The target is the large ribosomal subunit protein eL20 from a Candidatus Bathyarchaeota archaeon. The binding site lies mainly along its β-strands, which offer backbone hydrogen bonds, many charged side chains and a hydrophobic patch shared with a helix.

Target sequence: METLNVKVFRVAGEVRKPTTKIRFNLRVRSVKAEDAVEQVLSELGGRYKAKRFEIKIERVEEEPQQP

The binder is an antibody Fv, which starts as: VH: QVQLVQSGAEVKKPGSSVKVSCKASGGTTIILEIGWVRQAPGQGLEWVGSVNKLYGETNYARKFQGRVTITADKSSNIAYMELTSLRFEDTAVYYCARPVKGGTKYIYDDPPDYDDVWGQGTTVTVSS VL: QSALTQPPSASGSPGQSVTISCTGTYNDAINENSVSWYQQHAGKVPKLMIFEVSKRPSGVPDRFSGSKSGNTASLTVSGLQAEDEADYYCSSEDDSLDIFVFGGGTKLTVL

In silico complex, binder last:
Amino acid sequence: METLNVKVFRVAGEVRKPTTKIRFNLRVRSVKAEDAVEQVLSELGGRYKAKRFEIKIERVEEEPQQP
Amino acid sequence: QVQLVQSGAEVKKPGSSVKVSCKASGGTTIILEIGWVRQAPGQGLEWVGSVNKLYGETNYARKFQGRVTITADKSSNIAYMELTSLRFEDTAVYYCARPVKGGTKYIYDDPPDYDDVWGQGTTVTVSS
Amino acid sequence: QSALTQPPSASGSPGQSVTISCTGTYNDAINENSVSWYQQHAGKVPKLMIFEVSKRPSGVPDRFSGSKSGNTASLTVSGLQAEDEADYYCSSEDDSLDIFVFGGGTKLTVL
Repeated sequence: METLNVKVFRVAGEVRKPTTKIRFNLRVRSVKAEDAVEQVLSELGGRYKAKRFEIKIERVEEEPQQP
Repeated sequence: QVQLVQSGAEVKKPGSSVKVSCKASGGTTIILEIGWVRQAPGQGLEWVGSVNKLYGETNYARKFQGRVTITADKSSNIAYMELTSLRFEDTAVYYCARPVKGGTKYIYDDPPDYDDVWGQGTTVTVSS
Repeated sequence: QSALTQPPSASGSPGQSVTISCTGTYNDAINENSVSWYQQHAGKVPKLMIFEVSKRPSGVPDRFSGSKSGNTASLTVSGLQAEDEADYYCSSEDDSLDIFVFGGGTKLTVL
């Protein structure tokens, strides 16, 4: 069984609701940036009932791994 | 460290169009939202508009509505700003940038890393 | 005309404090939490000095401070140094249009 190289990503942006803007900068473990974005979209959907059109992802950054 | 690298200077005639590119390169940061700011000679900064790559959402300042189109290539780290029906007063340096936004609430305690990123600027000269 | 009004110039001697104002030309021009200040030296790109009214990015000296009262934001530069000579721009978010607005800029001269 092959092992995948799991990394830590920071995914930053905002959830825009009619009366508030909620900023986020979430850390997720994922193999690649696209998966990290999907994980964050799903988490925000569950936690804040955020629809995908309400979520703006501004940047994705891979964090350096520590030994 | 991510950098925004813009296309070279342009000289254009009145009534023509210009398309400036902005490429994010270097570092491990993938920038999904890009804004455009211009500065005429001896003048201040002026917001033009922005695009978010995830859904292609754009927002334009009212002054430029109808003349500007800001796009992002989904398969690359390149964004574009096209300005049509050029006038002499469109002579300016055009910057792409990631502006820093504020909010009314935060999800986690970790402060966001507020690091503005600006391209080197693209000089557009409109002359006859 | 800018949605935000700044004095065109300001000056001070080394060691003094200078305050630059930024006033909205209409009631909602100054957003509660999104006022930023940019420093621009001649021939250089702008640099963020203050965000969210009063917060400093990492690496900005604590002699730069920001505040807001009503429809007016202020940038204060204390302990003025020669390197502070630059143009300073305020900005705010217009939430209704989801755009940024900038002030006209203030040229700070260090005498």

Binder residues carry H: or L: for the heavy or light chain, target residues have no prefix, and numbering is sequential along each chain. All structures and binding outcomes here are computed, not measured.

In the starting model, CDR-H1 pairs with the target backbone from Glu58 to Glu62, and CDR-H3 with that of Lys21 and Arg23. Each mutant is made from, and compared with, the best design so far, called the incumbent.

## Mutant 1

Engagement of the target by H:Tyr55→Thr/H:Tyr114→Ser is predicted to remain about the same. Threonine gives up the tyrosine's hydrogen bond to the Arg52 backbone, while neither residue at H:114 makes a steady contact. A new salt bridge from H:Asp113 to Arg59 may offset the loss. The starting design remains the incumbent.

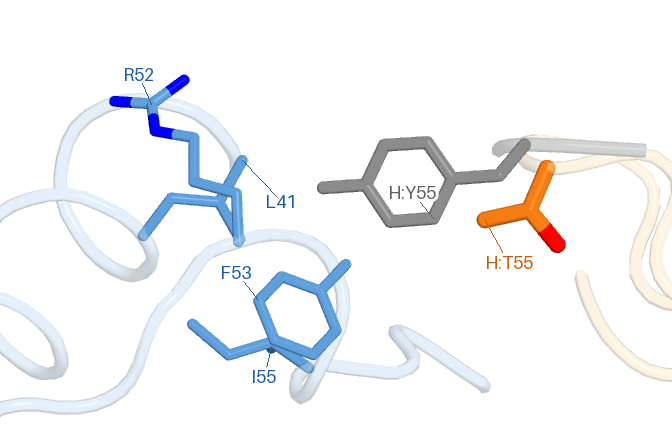
H:Tyr55→Thr near Arg52 and Ile55, with the old side chain gray, the new one orange and target residues blue. Throughout, dashed lines are the polar contacts of just the one model drawn; a bond that most other predictions lack is treated as absent in the text.

## Mutant 2

Given H:Gly102→Asn/H:Tyr106→Ser, predicted binding drops. In the incumbent, H:Gly102 grazes Lys21 and Arg23, and H:Tyr106 rests against Arg23. The mutant cannot be placed reliably on the target, so crowding by the larger asparagine is only a possible cause.

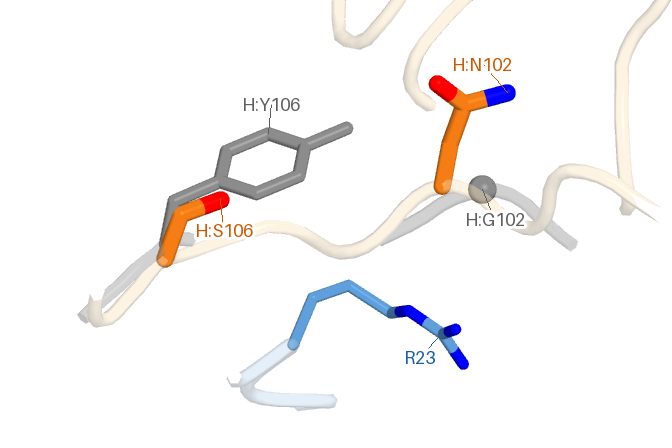
H:Gly102→Asn/H:Tyr106→Ser, shown with Arg23.

## Mutant 3

With H:Thr28→Tyr/H:Thr104→Gly, computed affinity falls below the incumbent's. Both threonines make backbone hydrogen bonds, H:Thr28 with Glu62 and H:Thr104 with Lys21. Their β-branched side chains may favor the extended shape that pairing needs, but the mutant yields no dependable structure to confirm this.

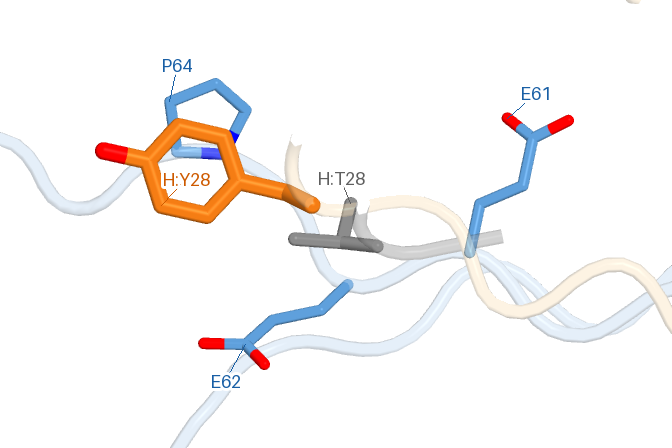
H:Thr28→Tyr, shown with Glu61, Glu62 and Pro64.

## Mutant 4

The change H:Glu57→Tyr/H:Tyr108→Thr leaves the modelled hold neither clearly tighter nor looser. H:57 loses its salt bridge to Arg16, while H:108 exchanges a glancing contact with Leu26 for a hydrogen bond to the Asn25 backbone. H:Thr28 also loses its backbone pairing with Glu62. Gain and losses may roughly cancel, and the incumbent stays.

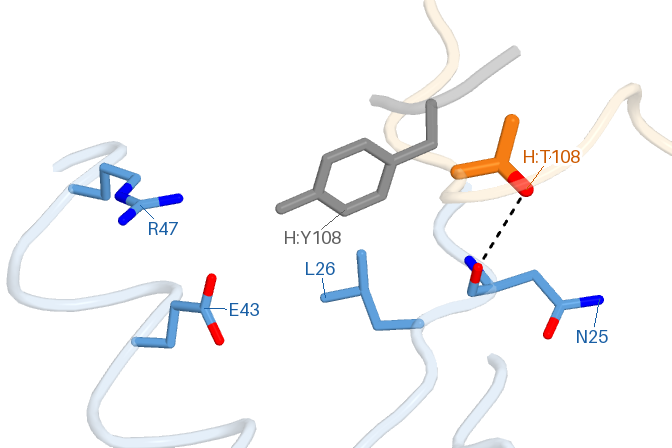
H:Tyr108→Thr beside Asn25 and Leu26.

## Mutant 5

When H:Asp110→Gly/L:Asp98→Asn is applied, binding is expected to strengthen. H:110 gives up its salt bridge to Arg10, and L:98 trades bridges to Arg16 and Lys56 for a hydrogen bond to Arg16. New hydrogen bonds join the H:Asp109 backbone to Arg10 and H:Asp113 to Asn25, although H:Thr28 loses its backbone pairing with Glu62.

Glycine's flexibility may let CDR-H3 settle along the target strand, and exposed salt bridges often contribute little because water competes for the charges. Neither replacement can be credited alone. Both pass into the new incumbent.

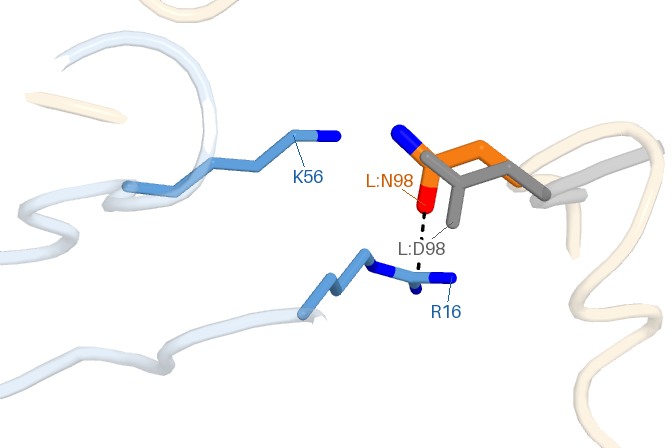
L:Asp98→Asn beside Arg16 and Lys56.

## Mutant 6

The prediction for H:Gly103→Asn/H:Tyr106→Gln is that binding is sharply down. H:Gly103 lies close to Lys21 and Arg23, where a side chain may not fit, and glutamine removes the ring that lies against Arg23. No reliable complex emerges, and the two effects cannot be separated.

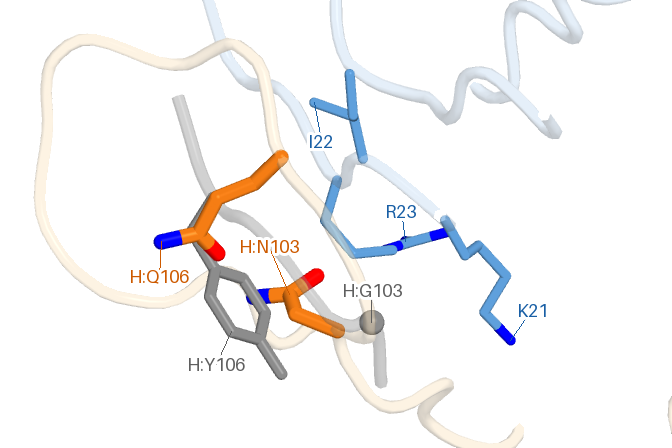
H:Gly103→Asn/H:Tyr106→Gln laid onto the incumbent's pose, with Lys21, Ile22 and Arg23.

## Mutant 7

Engagement by H:Tyr106→Asn/L:Asp95→Lys is predicted to wane. L:Asp95 forms salt bridges with Arg16 and Lys21 in the incumbent, whereas lysine, which shares their charge, finds no steady partner. Asparagine at H:106 scarcely reaches Arg23, and H:Lys101 loses its bridge to Glu14. Charge reversal is a plausible contributor.

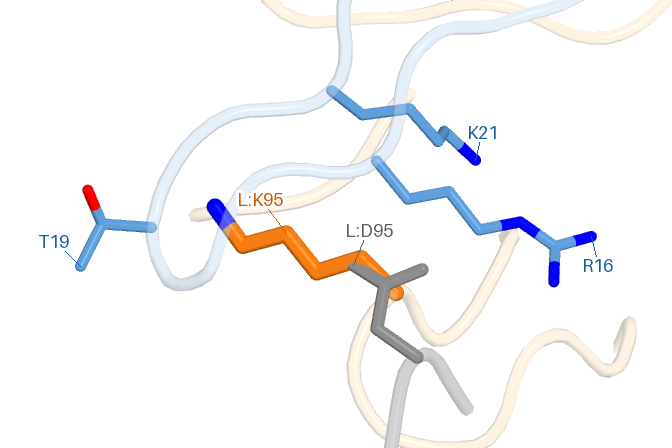
L:Asp95→Lys near Arg16, Thr19 and Lys21.

## Mutant 8

Given H:Glu33→Lys/H:Ile107→Tyr, computed binding drops steeply. H:Glu33 pairs with the backbone of Glu58 despite their like charges, so lysine might seem a good match. H:Ile107, however, nestles against Ile22, Phe24 and Tyr48 while its backbone bonds to Arg23 and Asn25. A bulkier, more polar tyrosine could disturb both roles, although the mutant's placement is too uncertain to tell.

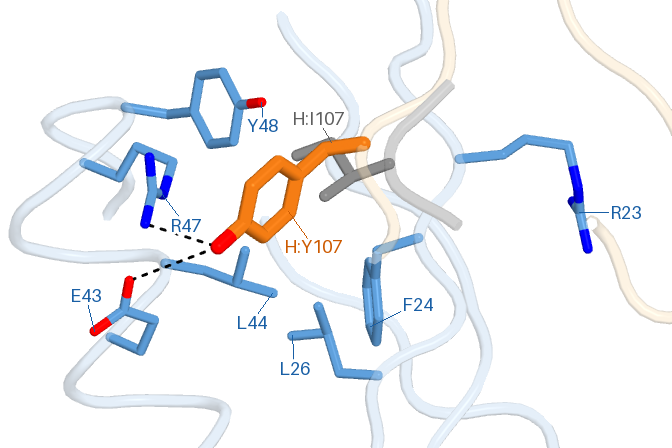
H:Ile107→Tyr, shown with Phe24, Leu44 and Tyr48.

## Mutant 9

With H:Tyr55→Asp/H:Asp115→Met, predicted affinity is greatly diminished. In the incumbent, H:Tyr55 touches Arg52 and bonds to its backbone, while H:Asp115 forms a salt bridge with Arg59 that methionine cannot make. The mutant has no trustworthy bound structure, and this pair alone does not reveal which replacement matters.

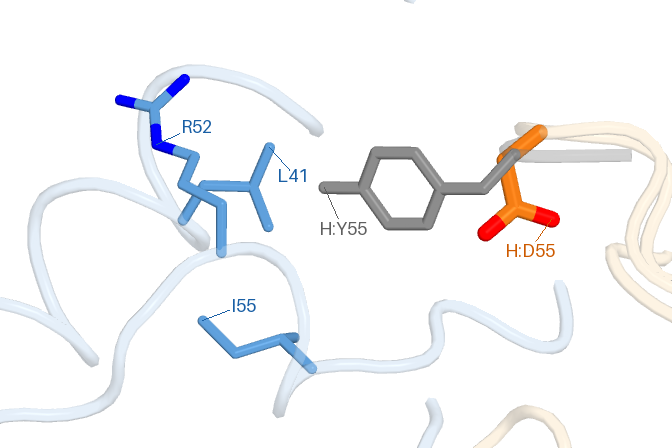
H:Tyr55→Asp laid onto the incumbent's pose, with Leu41, Arg52 and Ile55.

## Mutant 10

The change H:Tyr55→Asp/H:Tyr106→Lys makes the modelled hold tighter. H:55 leaves Arg52 and forms a salt bridge with Lys56, while lysine at H:106 only brushes Arg23, where tyrosine had packed. Elsewhere H:Glu57 bridges to Arg16, H:Thr104 bonds to Thr20, and H:Thr28 regains its backbone pairing with Glu62, though H:Asp113 lets go of Asn25 and its bridge to Arg59.

An extra acid plausibly suits the basic patch of Arg16 and Lys56. Because mutant 9 carries the same aspartate, its decline more likely reflects H:Asp115→Met, unless the aspartate depends on H:Lys106. Both replacements enter the incumbent.

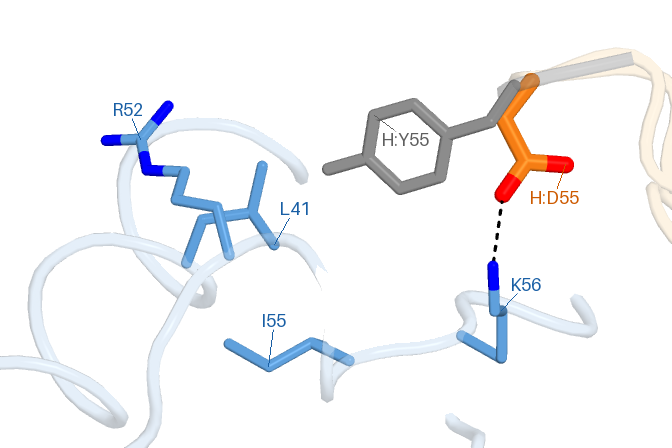
H:Tyr55→Asp near Arg52, Ile55 and Lys56.

## Mutant 11

When H:Lys105→Ser/L:Asp95→Asn is applied, binding is expected to weaken. Serine keeps the backbone bonds to Lys21 and Arg23 but lacks the long hydrocarbon stem that lysine lays against Ile22. At L:95, the salt bridge to Lys21 becomes a hydrogen bond. Either loss could account for the decline.

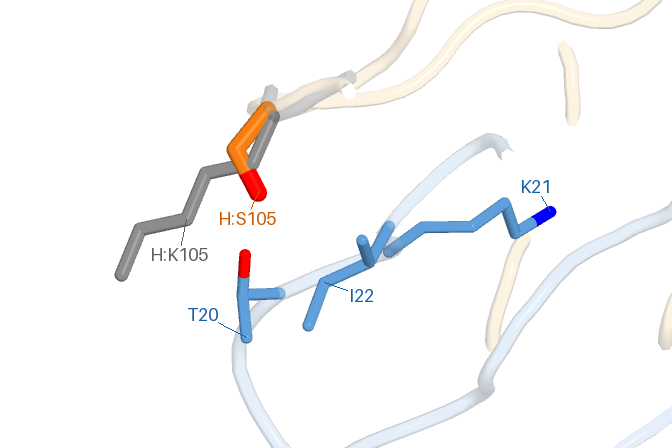
H:Lys105→Ser beside Thr20, Lys21 and Ile22.

## Mutant 12

The prediction for H:Glu57→Pro/H:Pro112→Ala is that binding is far down. Alanine preserves the packing of H:112 against Asn25, but proline at H:57 loses the salt bridges to Arg16 and Lys56. Mutant 4 tolerates losing this glutamate, so proline's constraint on the backbone may matter beyond the missing charge.

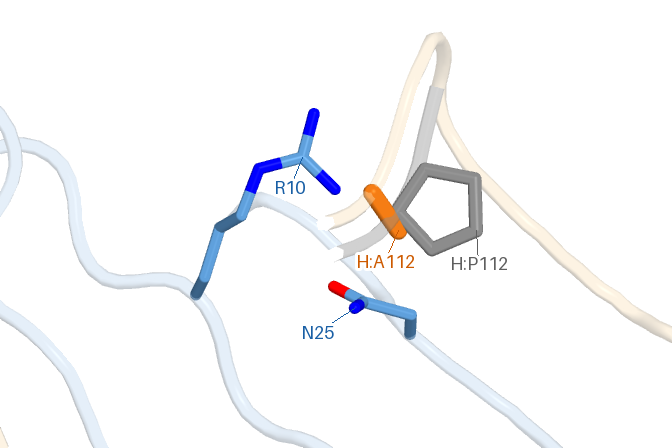
H:Pro112→Ala near Arg10 and Asn25.

## Mutant 13

Engagement by H:Ile30→Met/H:Lys106→Tyr is predicted to lessen. Methionine keeps the backbone bond to Val60 and adds packing there, and the restored tyrosine again lies against Arg23. Meanwhile H:Thr104 loses its bond to Thr20 and H:Pro112 its packing with Asn25. Those losses may outweigh the added contact.

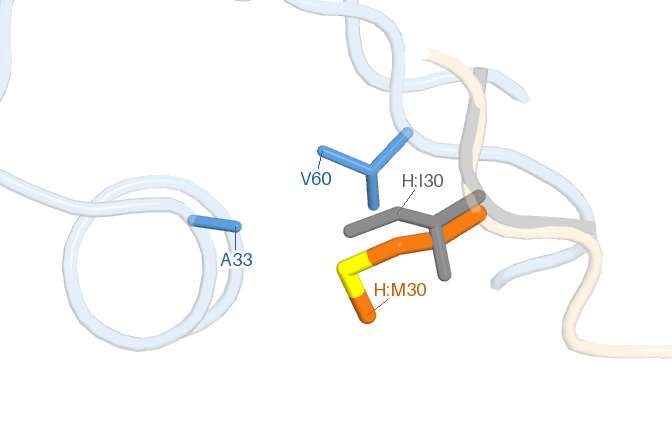
H:Ile30→Met near Ala33 and Val60.

## Mutant 14

Given H:Gly103→Leu/L:Asn98→Phe, computed binding falls sharply. The incumbent has H:Gly103 skimming Lys21 and Arg23, and L:Asn98 against Arg16; the mutant has no convincing placement. As in mutant 6, a side chain at H:103 accompanies a large decline, suggesting that the loop needs glycine's small size or flexibility.

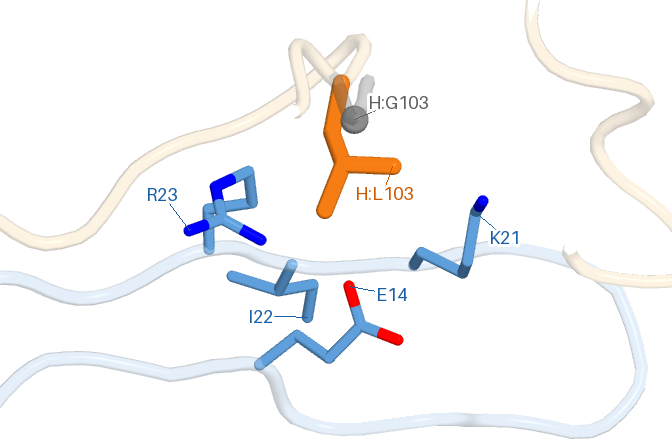
H:Gly103→Leu, shown with Glu14, Lys21 and Arg23.

## Mutant 15

With H:Lys106→Tyr/H:Asp109→Glu, predicted affinity is lower than the incumbent's. Glutamate retains the hydrogen bonds to Arg10, Asn25 and Arg27 but no longer packs against Arg27. Tyrosine regains Arg23, while H:Tyr108 loses its packing there and H:Pro112 leaves Asn25. Together with mutant 13, this hints that lysine suits H:106 better in this background, though neither mutant isolates it.

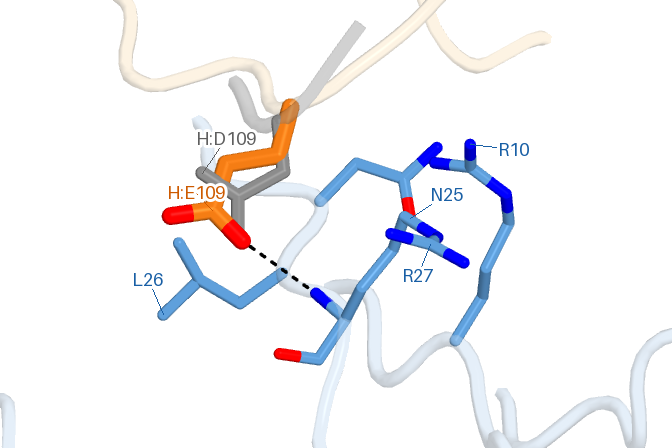
H:Asp109→Glu among Arg10, Asn25, Leu26 and Arg27.

## Mutant 16

The change H:Lys101→Ala/H:Asp113→Asn makes the modelled hold much looser. H:Lys101 bridges Glu14 and Glu58 and lies against Arg23, all of which alanine hardly reaches. H:113 loses only a faint contact with Arg59. The lysine is therefore the likelier cause, its salt bridges apparently outweighing repulsion from Arg16 and Arg23.

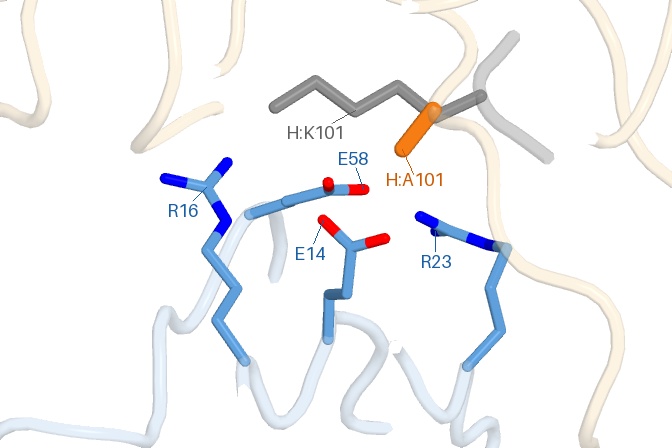
H:Lys101→Ala among Glu14, Arg16, Arg23 and Glu58.

## Mutant 17

When H:Asp55→Phe/H:Asp113→Tyr is applied, binding is expected to weaken. Phenylalanine forfeits the salt bridge to Lys56 and merely grazes Arg52 and Ile55, and H:Glu57 loses its bridge to Arg16. Tyrosine at H:113 adds packing against Asn25 and Arg59, and H:Asp115 bridges to Arg59, but these gains seem insufficient to repay the losses at the basic patch.

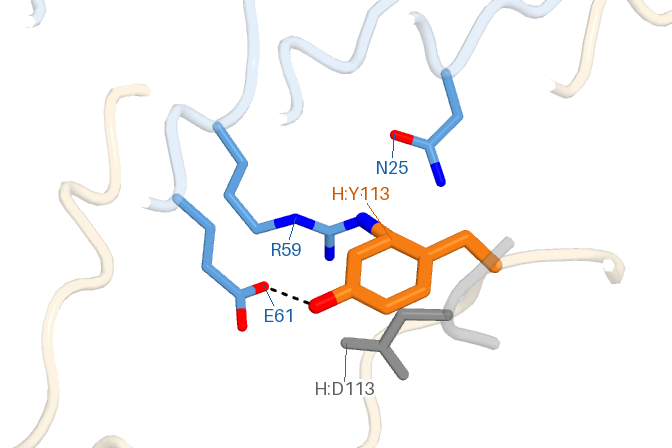
H:Asp113→Tyr near Asn25, Arg59 and Glu61.

## Mutant 18

The prediction for H:Lys105→Phe/L:Asn98→Glu is that binding is greatly reduced. Phenylalanine contacts Thr20 and Ile22, but H:105 loses its backbone bond to Lys21 and H:Thr104 its bond to Thr20. Glutamate at L:98 turns packing against Arg16 into a salt bridge. The ring may pry the paired strands apart, and the acid need not help, since mutant 5 improves while shedding one here.

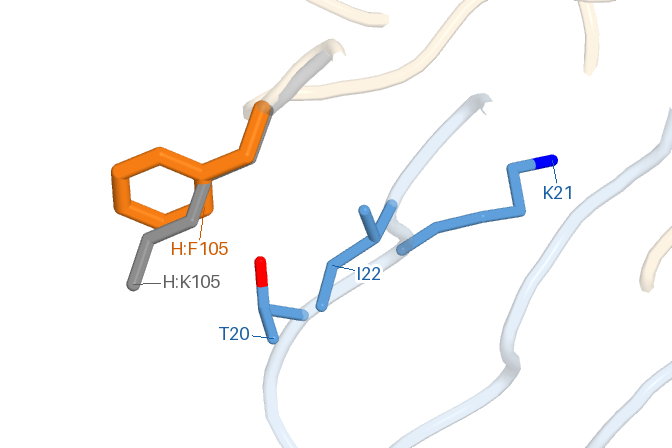
H:Lys105→Phe beside Thr20, Lys21 and Ile22.

## What the target favors

The best design is mutant 10, which carries H:Tyr55→Asp/H:Tyr106→Lys/H:Asp110→Gly/L:Asp98→Asn relative to the start. It is predicted to bind far better than the starting design, with moderate confidence in the modelled interface.

Final sequence: VH: QVQLVQSGAEVKKPGSSVKVSCKASGGTTIILEIGWVRQAPGQGLEWVGSVNKLDGETNYARKFQGRVTITADKSSNIAYMELTSLRFEDTAVYYCARPVKGGTKKIYDGPPDYDDVWGQGTTVTVSS VL: QSALTQPPSASGSPGQSVTISCTGTYNDAINENSVSWYQQHAGKVPKLMIFEVSKRPSGVPDRFSGSKSGNTASLTVSGLQAEDEADYYCSSEDDSLNIFVFGGGTKLTVL

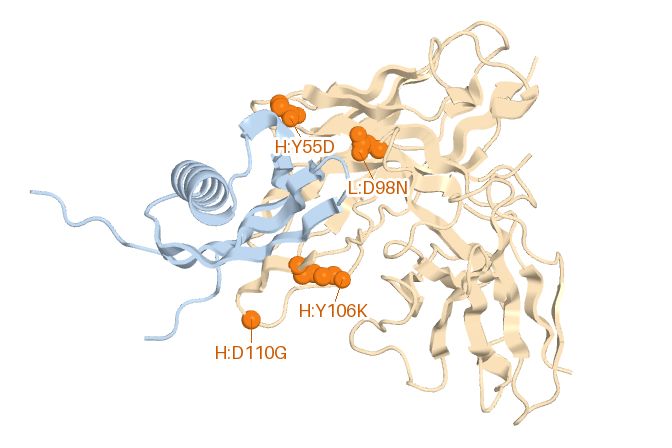
The final complex, with the target pale blue, the binder pale orange and side chains that differ from the start as orange spheres.

The predictions favor a binder that pairs backbone to backbone with two target strands, through CDR-H1 along Glu58 to Glu62 and CDR-H3 along Lys21 to Asn25. Since replacements come in pairs, individual preferences are inferences. The pairing appears best served by threonine at H:28 and H:104, glycine at H:102 and H:103, a long, slender side chain at H:105, and an aliphatic one at H:107 against Ile22, Phe24 and Tyr48.

Around these strands, the predictions favor locally matched charges: acids at H:55 and H:57 facing Lys56 and Arg16, an acid at L:95 facing Lys21, and lysine at H:101 between Glu14 and Glu58. H:Lys106, H:Gly110 and a neutral L:Asn98 accompany the gains, and H:Asp115 seems worth keeping. The changes to avoid are added side chains at H:102 and H:103, aromatic rings at H:105 and H:107, proline at H:57, and loss of charge at H:101 or L:95. Extra packing or another salt bridge is unlikely to raise predicted affinity if it disturbs the strand pairing.